Interviewer: The target is the peptidase M20 dimerisation domain-containing protein from Gemella.

Target sequence: MHTYLVNIFGKGGHGAEPHEAIDTTVITGEFVRKTAKYKNIEIISVKSGAAFNVISGKAEINLKTDNLEQLKSILASLLIYYGEQTRFEIIDI

Starting nanobody, numbered sequentially along its chain: QLQLVESGGGLVQAGGSMRLSCAASRNDKQLLVGWHRQAPGKQRELVAKILIGRGKYADSVKGRFTISRDNTKNTVYLQMNSLKVEDTAVYYCAARSMFSLERYWGQGTQVTVSS

Modelled complex:
């Protein structure tokens, strides 16, 4: 089992518009929902951009898994929520 | 370094069909690949994009254009049906990973729709 930090980046801005905040929240919620059925994935913590909505649309997810390629595939399945400014990071911590 | 090569453009009559191809130098099925177009005097606009076999389209081309991917040939296609004069543009293939905003662009291919 490796511990990963997954960062989700969206469009930044001070006092993010409601539709931008909803998009960040939707992506994060769908990620948690999709991972809930996998026993080999353990969500440790979630920090959404709502806590820092004056700086950027960013979410941070700490998790443990033994299957990095599965993690990448789950992120790819969120394509329908991708804006043109949406990208991810996966950091092995 | 990712390289993209477009092909398939040319002259077609309105109502006709055309298929564009975008060949990538790397086999990476997790790339977000898009087709953009730029008409004379206009800004480049997204036409269609595909990731993991799911396509999304600009409203102006929905129902007429289909984007698809052949991972065995490392190629993305844009099937354009029911072409209109307003579809005349240079069509560009672009790609990025879900981990970066940096896009790689092809050279462009001219599509001309005559009435």
């Amino acid at each position: 089992m490796h511990t990963y930090l997954v960062n989700i980046f969206g469009k930044g801005g001070h006092g993010a518009e409601p539709h931008e905040a909803i998009d960040t929240t939707v992506i994060t919620g769908e990620f948690v929902r999709k991972t809930a059925k996998y026993k080999n994935i353990e969500i440790i913590s979630v920090k959404s951009g709502a806590a820092f909505n004056v700086i950027s649309g960013k979410a941070e997810i700490n998790l443990k898994t033994d299957n990095l390629e599965q993690l990448k595939s789950i992120l790819a399945s969120l394509l329908i929520y991708y804006g043109e400014q949406t990208r991810f990071e996966i950091i092995d911590i | 370094q990712l390289q993209l090569v477009e092909s398939g453009g040319g002259l077609v009559q309105a109502g006709g069909s055309m298929r564009l191809s975008c060949a990538a130098s790397r086999n990476d099925k997790q790339l977000l690949v898009g087709w953009h177009r730029q008409a004379p005097g206009k800004q480049r606009e997204l036409v269609a994009k595909i990731l993991i076999g799911r396509g999304k389209y600009a409203d102006s081309v929905k129902g007429r254009f289909t984007i698809s991917r052949d991972n065995t040939k490392n190629t993305v296609y844009l099937q354009m049906n029911s072409l209109k004069v307003e579809d005349t543009a240079v069509y560009y293939c672009a790609a990025r990973s879900m981990f970066s905003l940096e896009r790689y662009w092809g050279q462009g291919t001219q599509v001309t729709v005559s009435s």

Designer: All structures and binding effects here are computed predictions, not measurements.

Interviewer: With the starting nanobody as the baseline, what does M98I/F99Y in CDR3 do?

Designer: It gives a predicted loss. In the baseline, binder Met98 lies against target Lys72, Leu75, Ala76 and Phe88 and forms a backbone hydrogen bond with Phe88. Binder Phe99 meets target Lys72, Phe88 and Ile90. A branched side chain or an added hydroxyl might disturb this largely nonpolar patch, but the design has no reliable pose to show which.

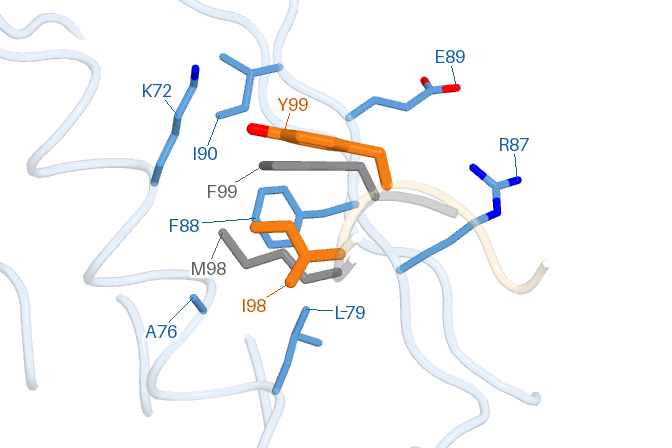
M98I/F99Y is shown near target Lys72, Phe88 and Ile90, with old side chains gray, new ones orange and target residues blue. Each close-up shows one of several predicted models, with close polar atoms joined by dashes; the text goes by what most predictions agree on, which may be fewer bonds.

Interviewer: What about L32Y in CDR1?

Designer: The predicted loss is large. Binder Leu32 only grazes target Leu79, and the tyrosine design cannot be placed with confidence. I infer that the position has little room for a large ring with a polar tip.

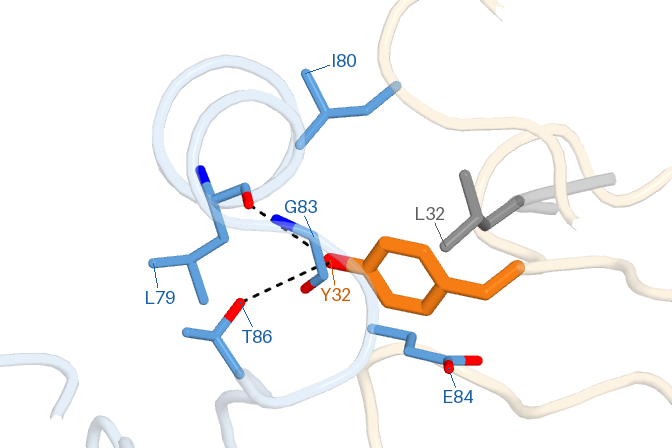
L32Y is shown with target Leu79, Ile80 and Glu84.

Interviewer: How does R96K/L101I in CDR3 fare?

Designer: It comes out as a predicted loss. Binder Arg96 hydrogen-bonds to the backbone of target Thr86, while binder Leu101 rests on target Gln85 and Arg87. The new contacts are uncertain. Lysine keeps the charge and isoleucine the hydrophobicity, so shape may matter at one or both positions.

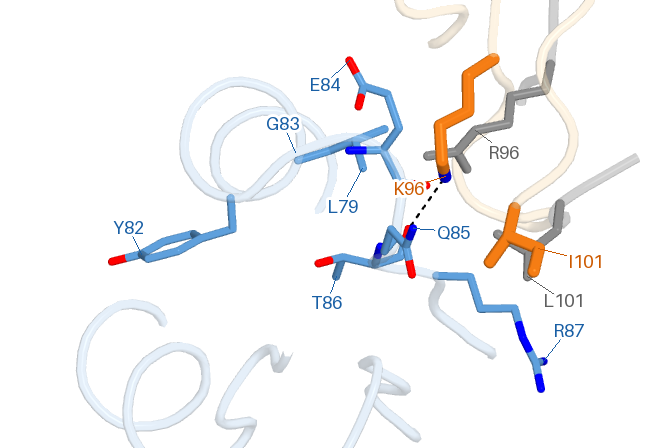
R96K/L101I appears beside target Gln85, Thr86 and Arg87.

Interviewer: And L101S on its own?

Designer: That brings a large predicted loss, with no dependable pose. Target Gln85 and Arg87 have polar ends, but their carbon stems offer a surface that leucine can cover. Serine is probably too short and polar to do the same.

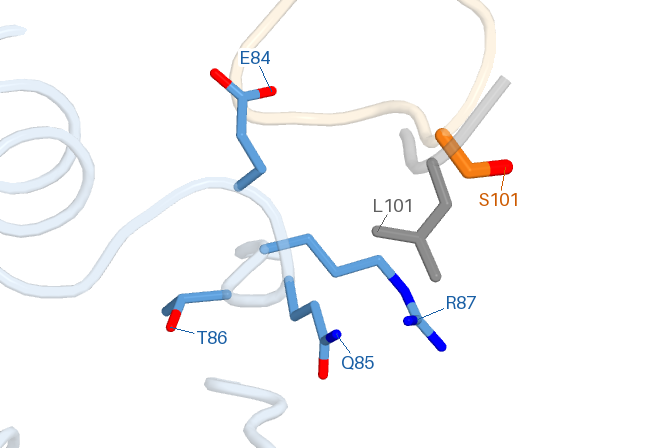
L101S is drawn with target Gln85 and Arg87.

Interviewer: What happens with L51F/K56R/R96K?

Designer: A large loss is predicted. In the binder's CDR2, Leu51 sits against target Leu79, and Lys56 brushes target Ile80. Phenylalanine might crowd that helix, and lysine might lose binder Arg96's hydrogen bond to the target backbone. With three changes and an unsettled pose, I cannot separate their effects.

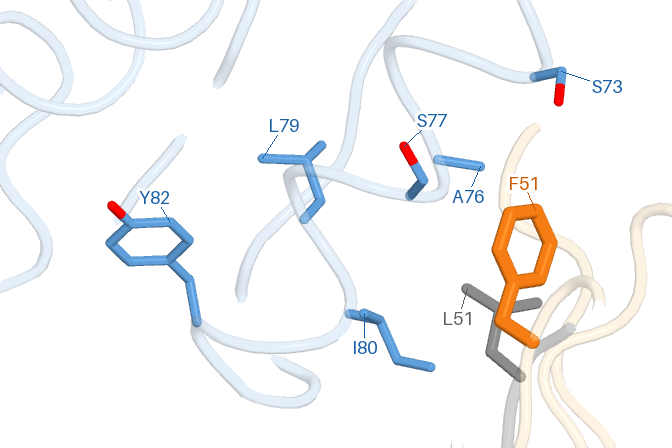
L51F is shown near target Ala76, Leu79 and Ile80.

Interviewer: Where does M98W/R103N land?

Designer: At a large predicted loss. Binder Arg103 forms a salt bridge with target Glu84, which neutral asparagine cannot do. Tryptophan may also be too bulky for binder Met98's place between the target's helix and strand. Both are inferences, since no trustworthy pose emerges.

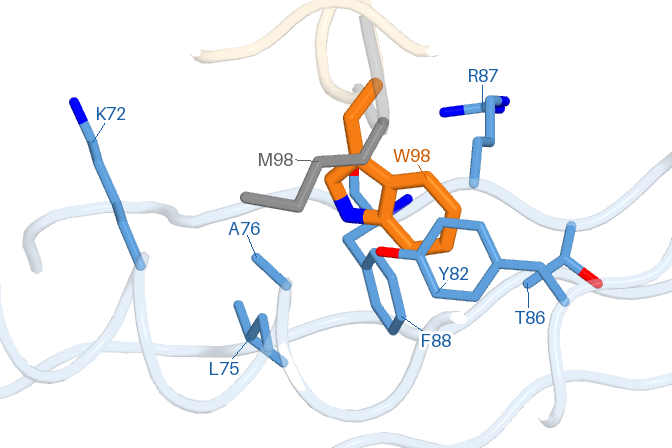
M98W, laid onto the earlier design's pose, is shown with target Leu75, Ala76 and Phe88.

Interviewer: How about M98L/L101R?

Designer: This too is a large predicted loss, and its binding geometry is unresolved. Leucine replaces binder Met98's flexible, unbranched chain with a forked one. Arginine at binder position 101 would put a positive charge near target Arg87, so repulsion may contribute.

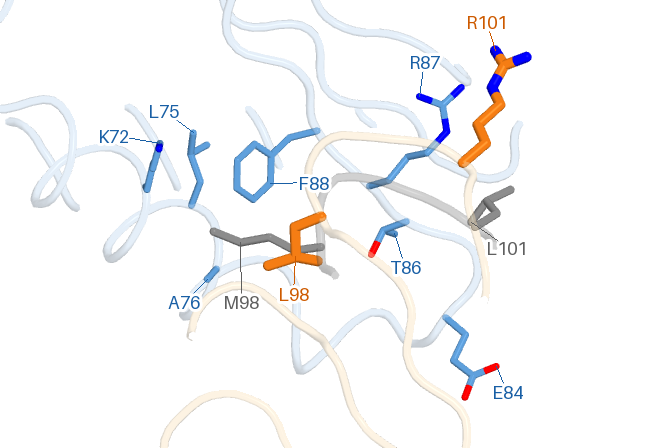
M98L/L101R appears with target Leu75, Arg87 and Phe88.

Interviewer: What comes of F99L/L101V/R103K?

Designer: Together they produce a large predicted loss. Each binder side chain shrinks: the ring against target Phe88 and Ile90 goes, less carbon is available to cover target Gln85 and Arg87, and the charge facing target Glu84 has less reach. No firm pose confirms it, but similar chemistry may not make up for lost size.

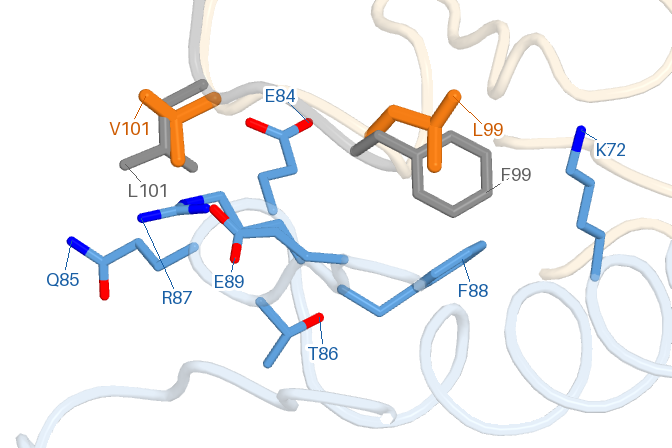
F99L/L101V is drawn beside target Gln85, Arg87 and Phe88.

Interviewer: What does R54H/M98I do?

Designer: It gives a predicted gain and becomes the baseline. Binder His54 leans on target Ile80, as arginine does. Binder Ile98 keeps the backbone bond to target Phe88 and the packing against Lys72, Ala76 and Phe88, while trading Leu75 for Leu79. These similar contacts do not explain the gain, and this design alone cannot assign it to either change.

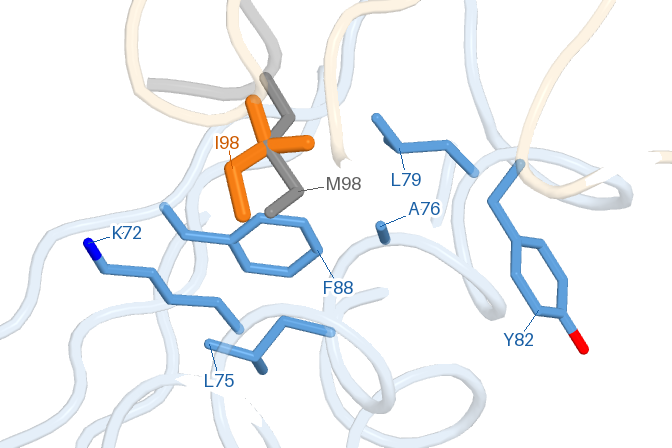
M98I is shown among target Lys72, Leu75, Leu79 and Phe88.

Interviewer: From there, how does L51A/I98M/L101D compare?

Designer: It is a predicted loss. Binder Leu51 covers target Ala76, Leu79 and Ile80 in this baseline, whereas alanine reaches only Ile80. Binder Met98 keeps the backbone bond but drops the contact with target Leu79. Binder Asp101 exchanges leucine's packing for a salt bridge with target Arg87, and binder His54 picks up target Ser77. The lost nonpolar contact may outweigh those additions.

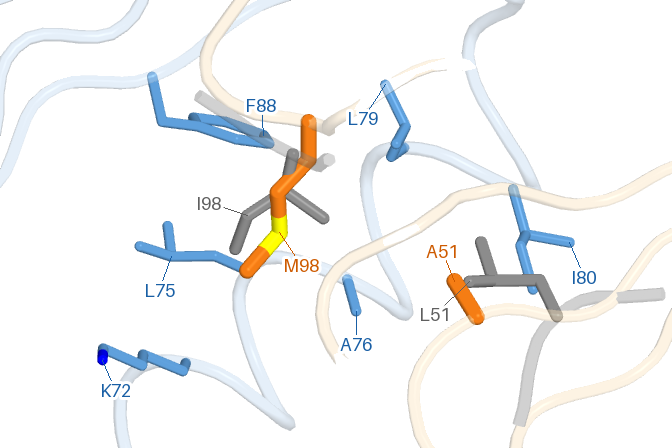
L51A/I98M appears near target Ala76, Leu79, Ile80 and Phe88.

Interviewer: And L32I/L101I/E102R?

Designer: The prediction is a large loss, without a reliable pose. Binder Leu32 and Glu102 have no consistent target contact in the baseline, so those changes might act through loop shape or charge. Isoleucine at binder position 101 branches closer to the backbone and may fit target Gln85 and Arg87 less well.

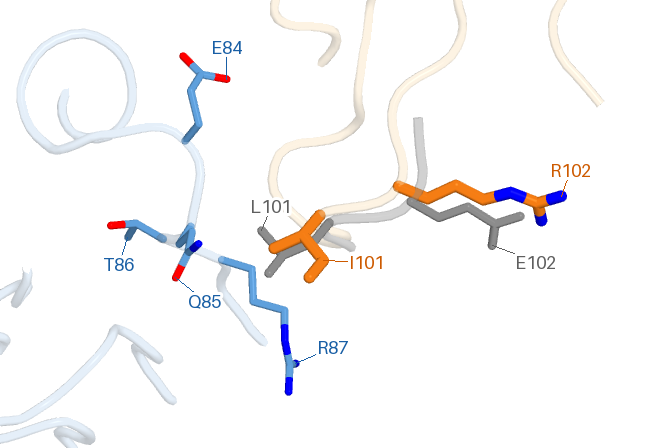
L101I/E102R is shown with target Glu84, Gln85 and Arg87.

Interviewer: What about I98M alone?

Designer: That yields a predicted gain and is carried forward. Binder Met98 contacts target Leu75 in place of Lys72, Ala76 and Leu79, keeping both its packing and its backbone bond with Phe88. Binder His54 now hydrogen-bonds to the side chain and backbone of target Ser73, and binder Ile52 reaches target Lys72. Meanwhile, binder Gln30 loses a hydrogen bond to target Glu69, and binder Phe99 leaves target Lys72.

Flexible methionine may let CDR2 settle better on the helix. This baseline differs from the start only by R54H, so histidine accounts for the predicted advantage over the start.

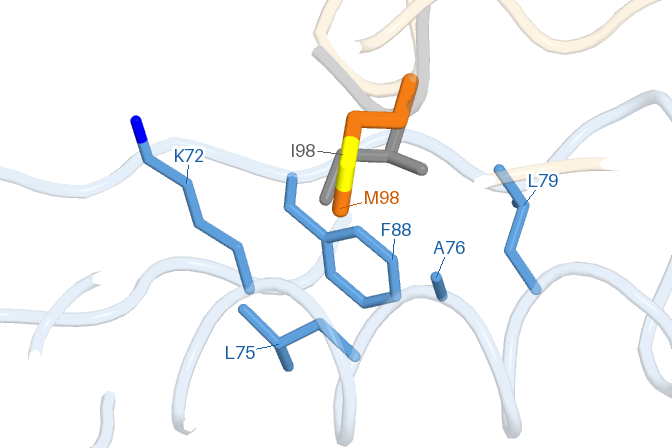
I98M is drawn with target Lys72, Leu75 and Phe88.

Interviewer: How does I50Y/M98N/F99A turn out?

Designer: As a large predicted loss, with no clear placement on the target. Binder Ile50 only skims target Ile80, but binder Met98 and Phe99 together cover target Leu75, Phe88 and Ile90. Polar asparagine and tiny alanine probably leave that hydrophobic surface poorly matched, though the added tyrosine could also contribute.

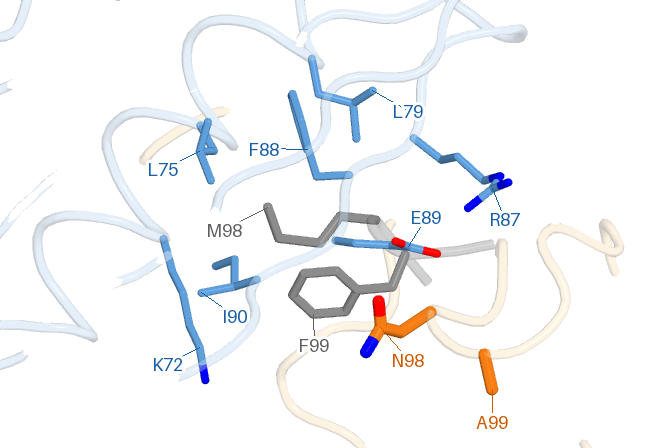
M98N/F99A, overlaid on the earlier design's pose, appears with target Leu75, Phe88 and Ile90.

Interviewer: What is the result for I52Y/H54F/M98I?

Designer: A large predicted loss. Binder Tyr52 touches target Lys72, Ser73 and Ala76, just as isoleucine does. Binder Phe54 stays against target Ala76 and Ser77, but its ring lacks histidine's nitrogens, and the hydrogen bonds to target Ser73 vanish. Binder Ile98 shifts from target Leu75 to Leu79. The missing bonds are a plausible cause, alongside a return to the less favored isoleucine at 98.

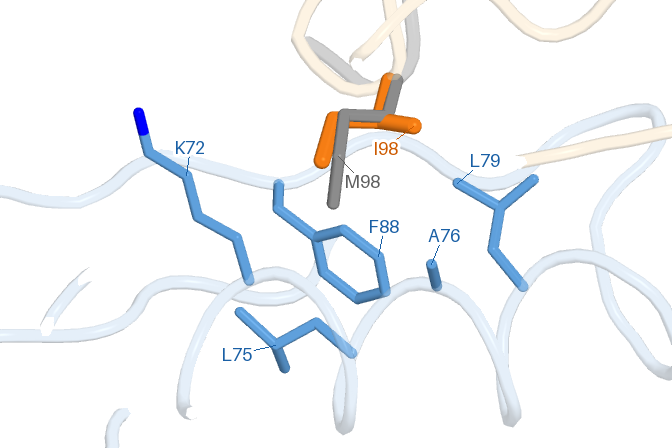
M98I is shown beside target Leu75, Leu79 and Phe88.

Interviewer: And for H54F/K56G/R103T?

Designer: Again the predicted loss is large. The pose is uncertain, but these changes remove the binder groups that hydrogen-bond to target Ser73, lie against target Ile80 and Tyr81, and pair with target Glu84, respectively. Giving up polar anchors on both the target's helix and its loop may be too costly.

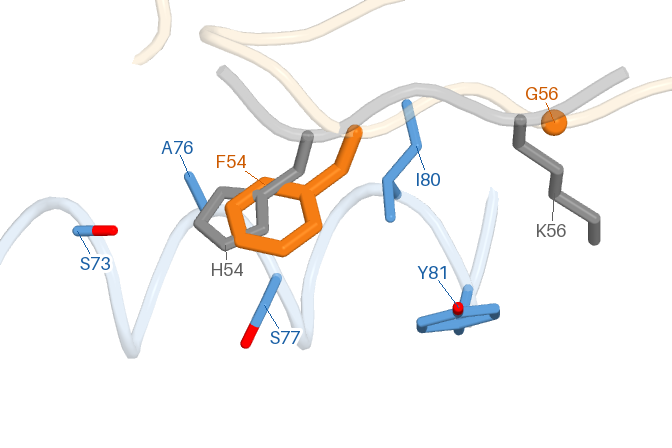
H54F/K56G is drawn near target Ser73, Ile80 and Tyr81.

Interviewer: What does R96N do by itself?

Designer: It causes a large predicted loss. In this baseline, binder Arg96 hydrogen-bonds to the backbone of target Gly83 and Thr86. Arginine's long chain and spread of donors suit a loop's exposed carbonyls. Asparagine probably falls short of them, although there is no dependable pose to check.

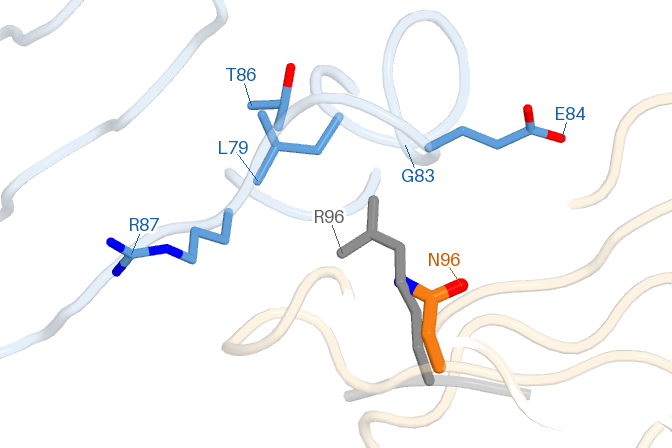
R96N appears with target Gly83, Glu84 and Thr86.

Interviewer: How does I52Y/G55T/K56G in CDR2 fare?

Designer: It earns a predicted gain and becomes the baseline. Binder Tyr52 keeps the contacts with target Lys72, Ser73 and Ala76, and adds packing and a hydrogen bond with target Glu69. Binder position 55 still only grazes target Ile80, while binder Gly56 gives up lysine's packing on target Ile80 and Tyr81.

CDR1 also engages: binder Lys29 forms a salt bridge with target Glu69, binder Gln30 hydrogen-bonds to target Lys72, and binder Leu32 meets target Leu79. Broader coverage of the helix may explain the gain. Tyrosine cannot take sole credit, since the changes come together and it also appears in a losing design, there without the Glu69 bond.

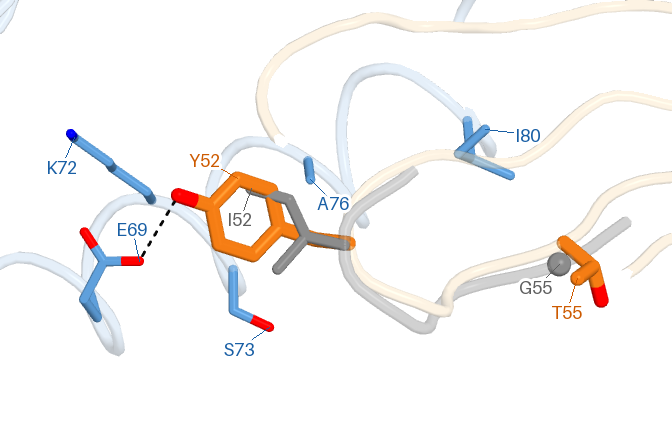
I52Y/G55T is shown with target Glu69, Lys72, Ser73 and Ile80.

Interviewer: What follows from Q30M/K49E?

Designer: A loss is predicted. Binder Met30 still lies on target Lys72, and binder Glu49 on target Ile80, but the hydrogen bonds to Lys72 and to the Ile80 backbone are gone. Binder Leu51 and His54 also lose target Ile80, and binder Met98 loses the contact it has with target Lys72 in this baseline. The polar bonds may help seat the neighboring side chains, and glutamate cannot replace lysine as a donor.

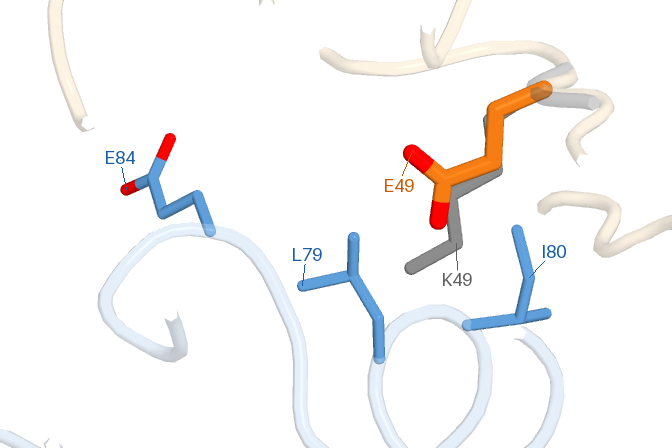
K49E is drawn beside target Leu79, Ile80 and Glu84.

Interviewer: And H54L/T55F?

Designer: That pair shows a predicted loss. Binder Leu54 preserves packing with target Ala76, Ser77 and Ile80 but loses the hydrogen bonds to target Ser73. Binder Phe55, despite its size, hardly reaches target Ile80. The bonds from binder Gln30 to target Lys72 and from binder Tyr52 to target Glu69 also disappear. Extra hydrophobicity seems a poor exchange for that polar network.

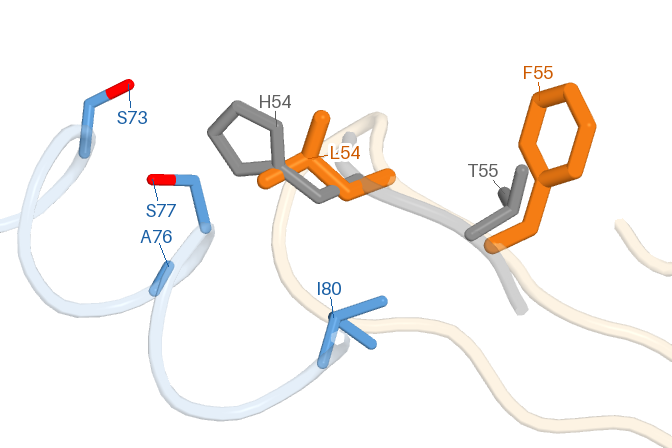
H54L/T55F appears near target Ser73, Ala76, Ser77 and Ile80.

Interviewer: Which design ranks best overall?

Designer: The one carrying I52Y/R54H/G55T/K56G relative to the start. It shows a large predicted gain over the starting nanobody, and its interface is modelled with confidence.

Its sequence is: QLQLVESGGGLVQAGGSMRLSCAASRNDKQLLVGWHRQAPGKQRELVAKILYGHTGYADSVKGRFTISRDNTKNTVYLQMNSLKVEDTAVYYCAARSMFSLERYWGQGTQVTVSS

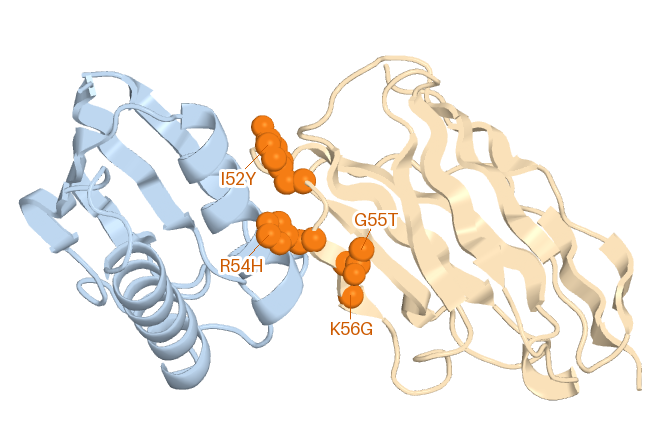
The whole final complex is shown with the target pale blue, the binder pale orange and side chains that differ from the start as orange spheres.

Interviewer: What does this target want from a binder?

Designer: The predictions favor a hydrophobic center in CDR3. Flexible binder Met98 fits between the target's helix and strand and pairs its backbone with target Phe88. Aromatic binder Phe99 covers target Phe88 and Ile90, and binder Leu101 lies across target Gln85 and Arg87. Long, positive side chains suit the target's loop, with binder Arg96 bonding to the backbone of target Glu84 and Thr86, and binder Arg103 pairing with Glu84's charge.

Along the helix, they favor packing combined with polar bonds. Binder Leu32 and Leu51 cover target Ala76, Leu79 and Ile80 between them. Binder His54 bonds to target Ser73, binder Tyr52 and Lys29 to target Glu69, binder Gln30 to target Lys72, and binder Lys49 to the backbone of target Ile80.

The clearest things to avoid in the binder, from single changes, are tyrosine at 32, asparagine at 96 and serine at 101, and isoleucine at 98 ranks below methionine. With less certainty, the combined changes argue against nonpolar replacements for His54, shrinking Leu51 or Phe99, and removing the positive charge of Lys49 or Arg103.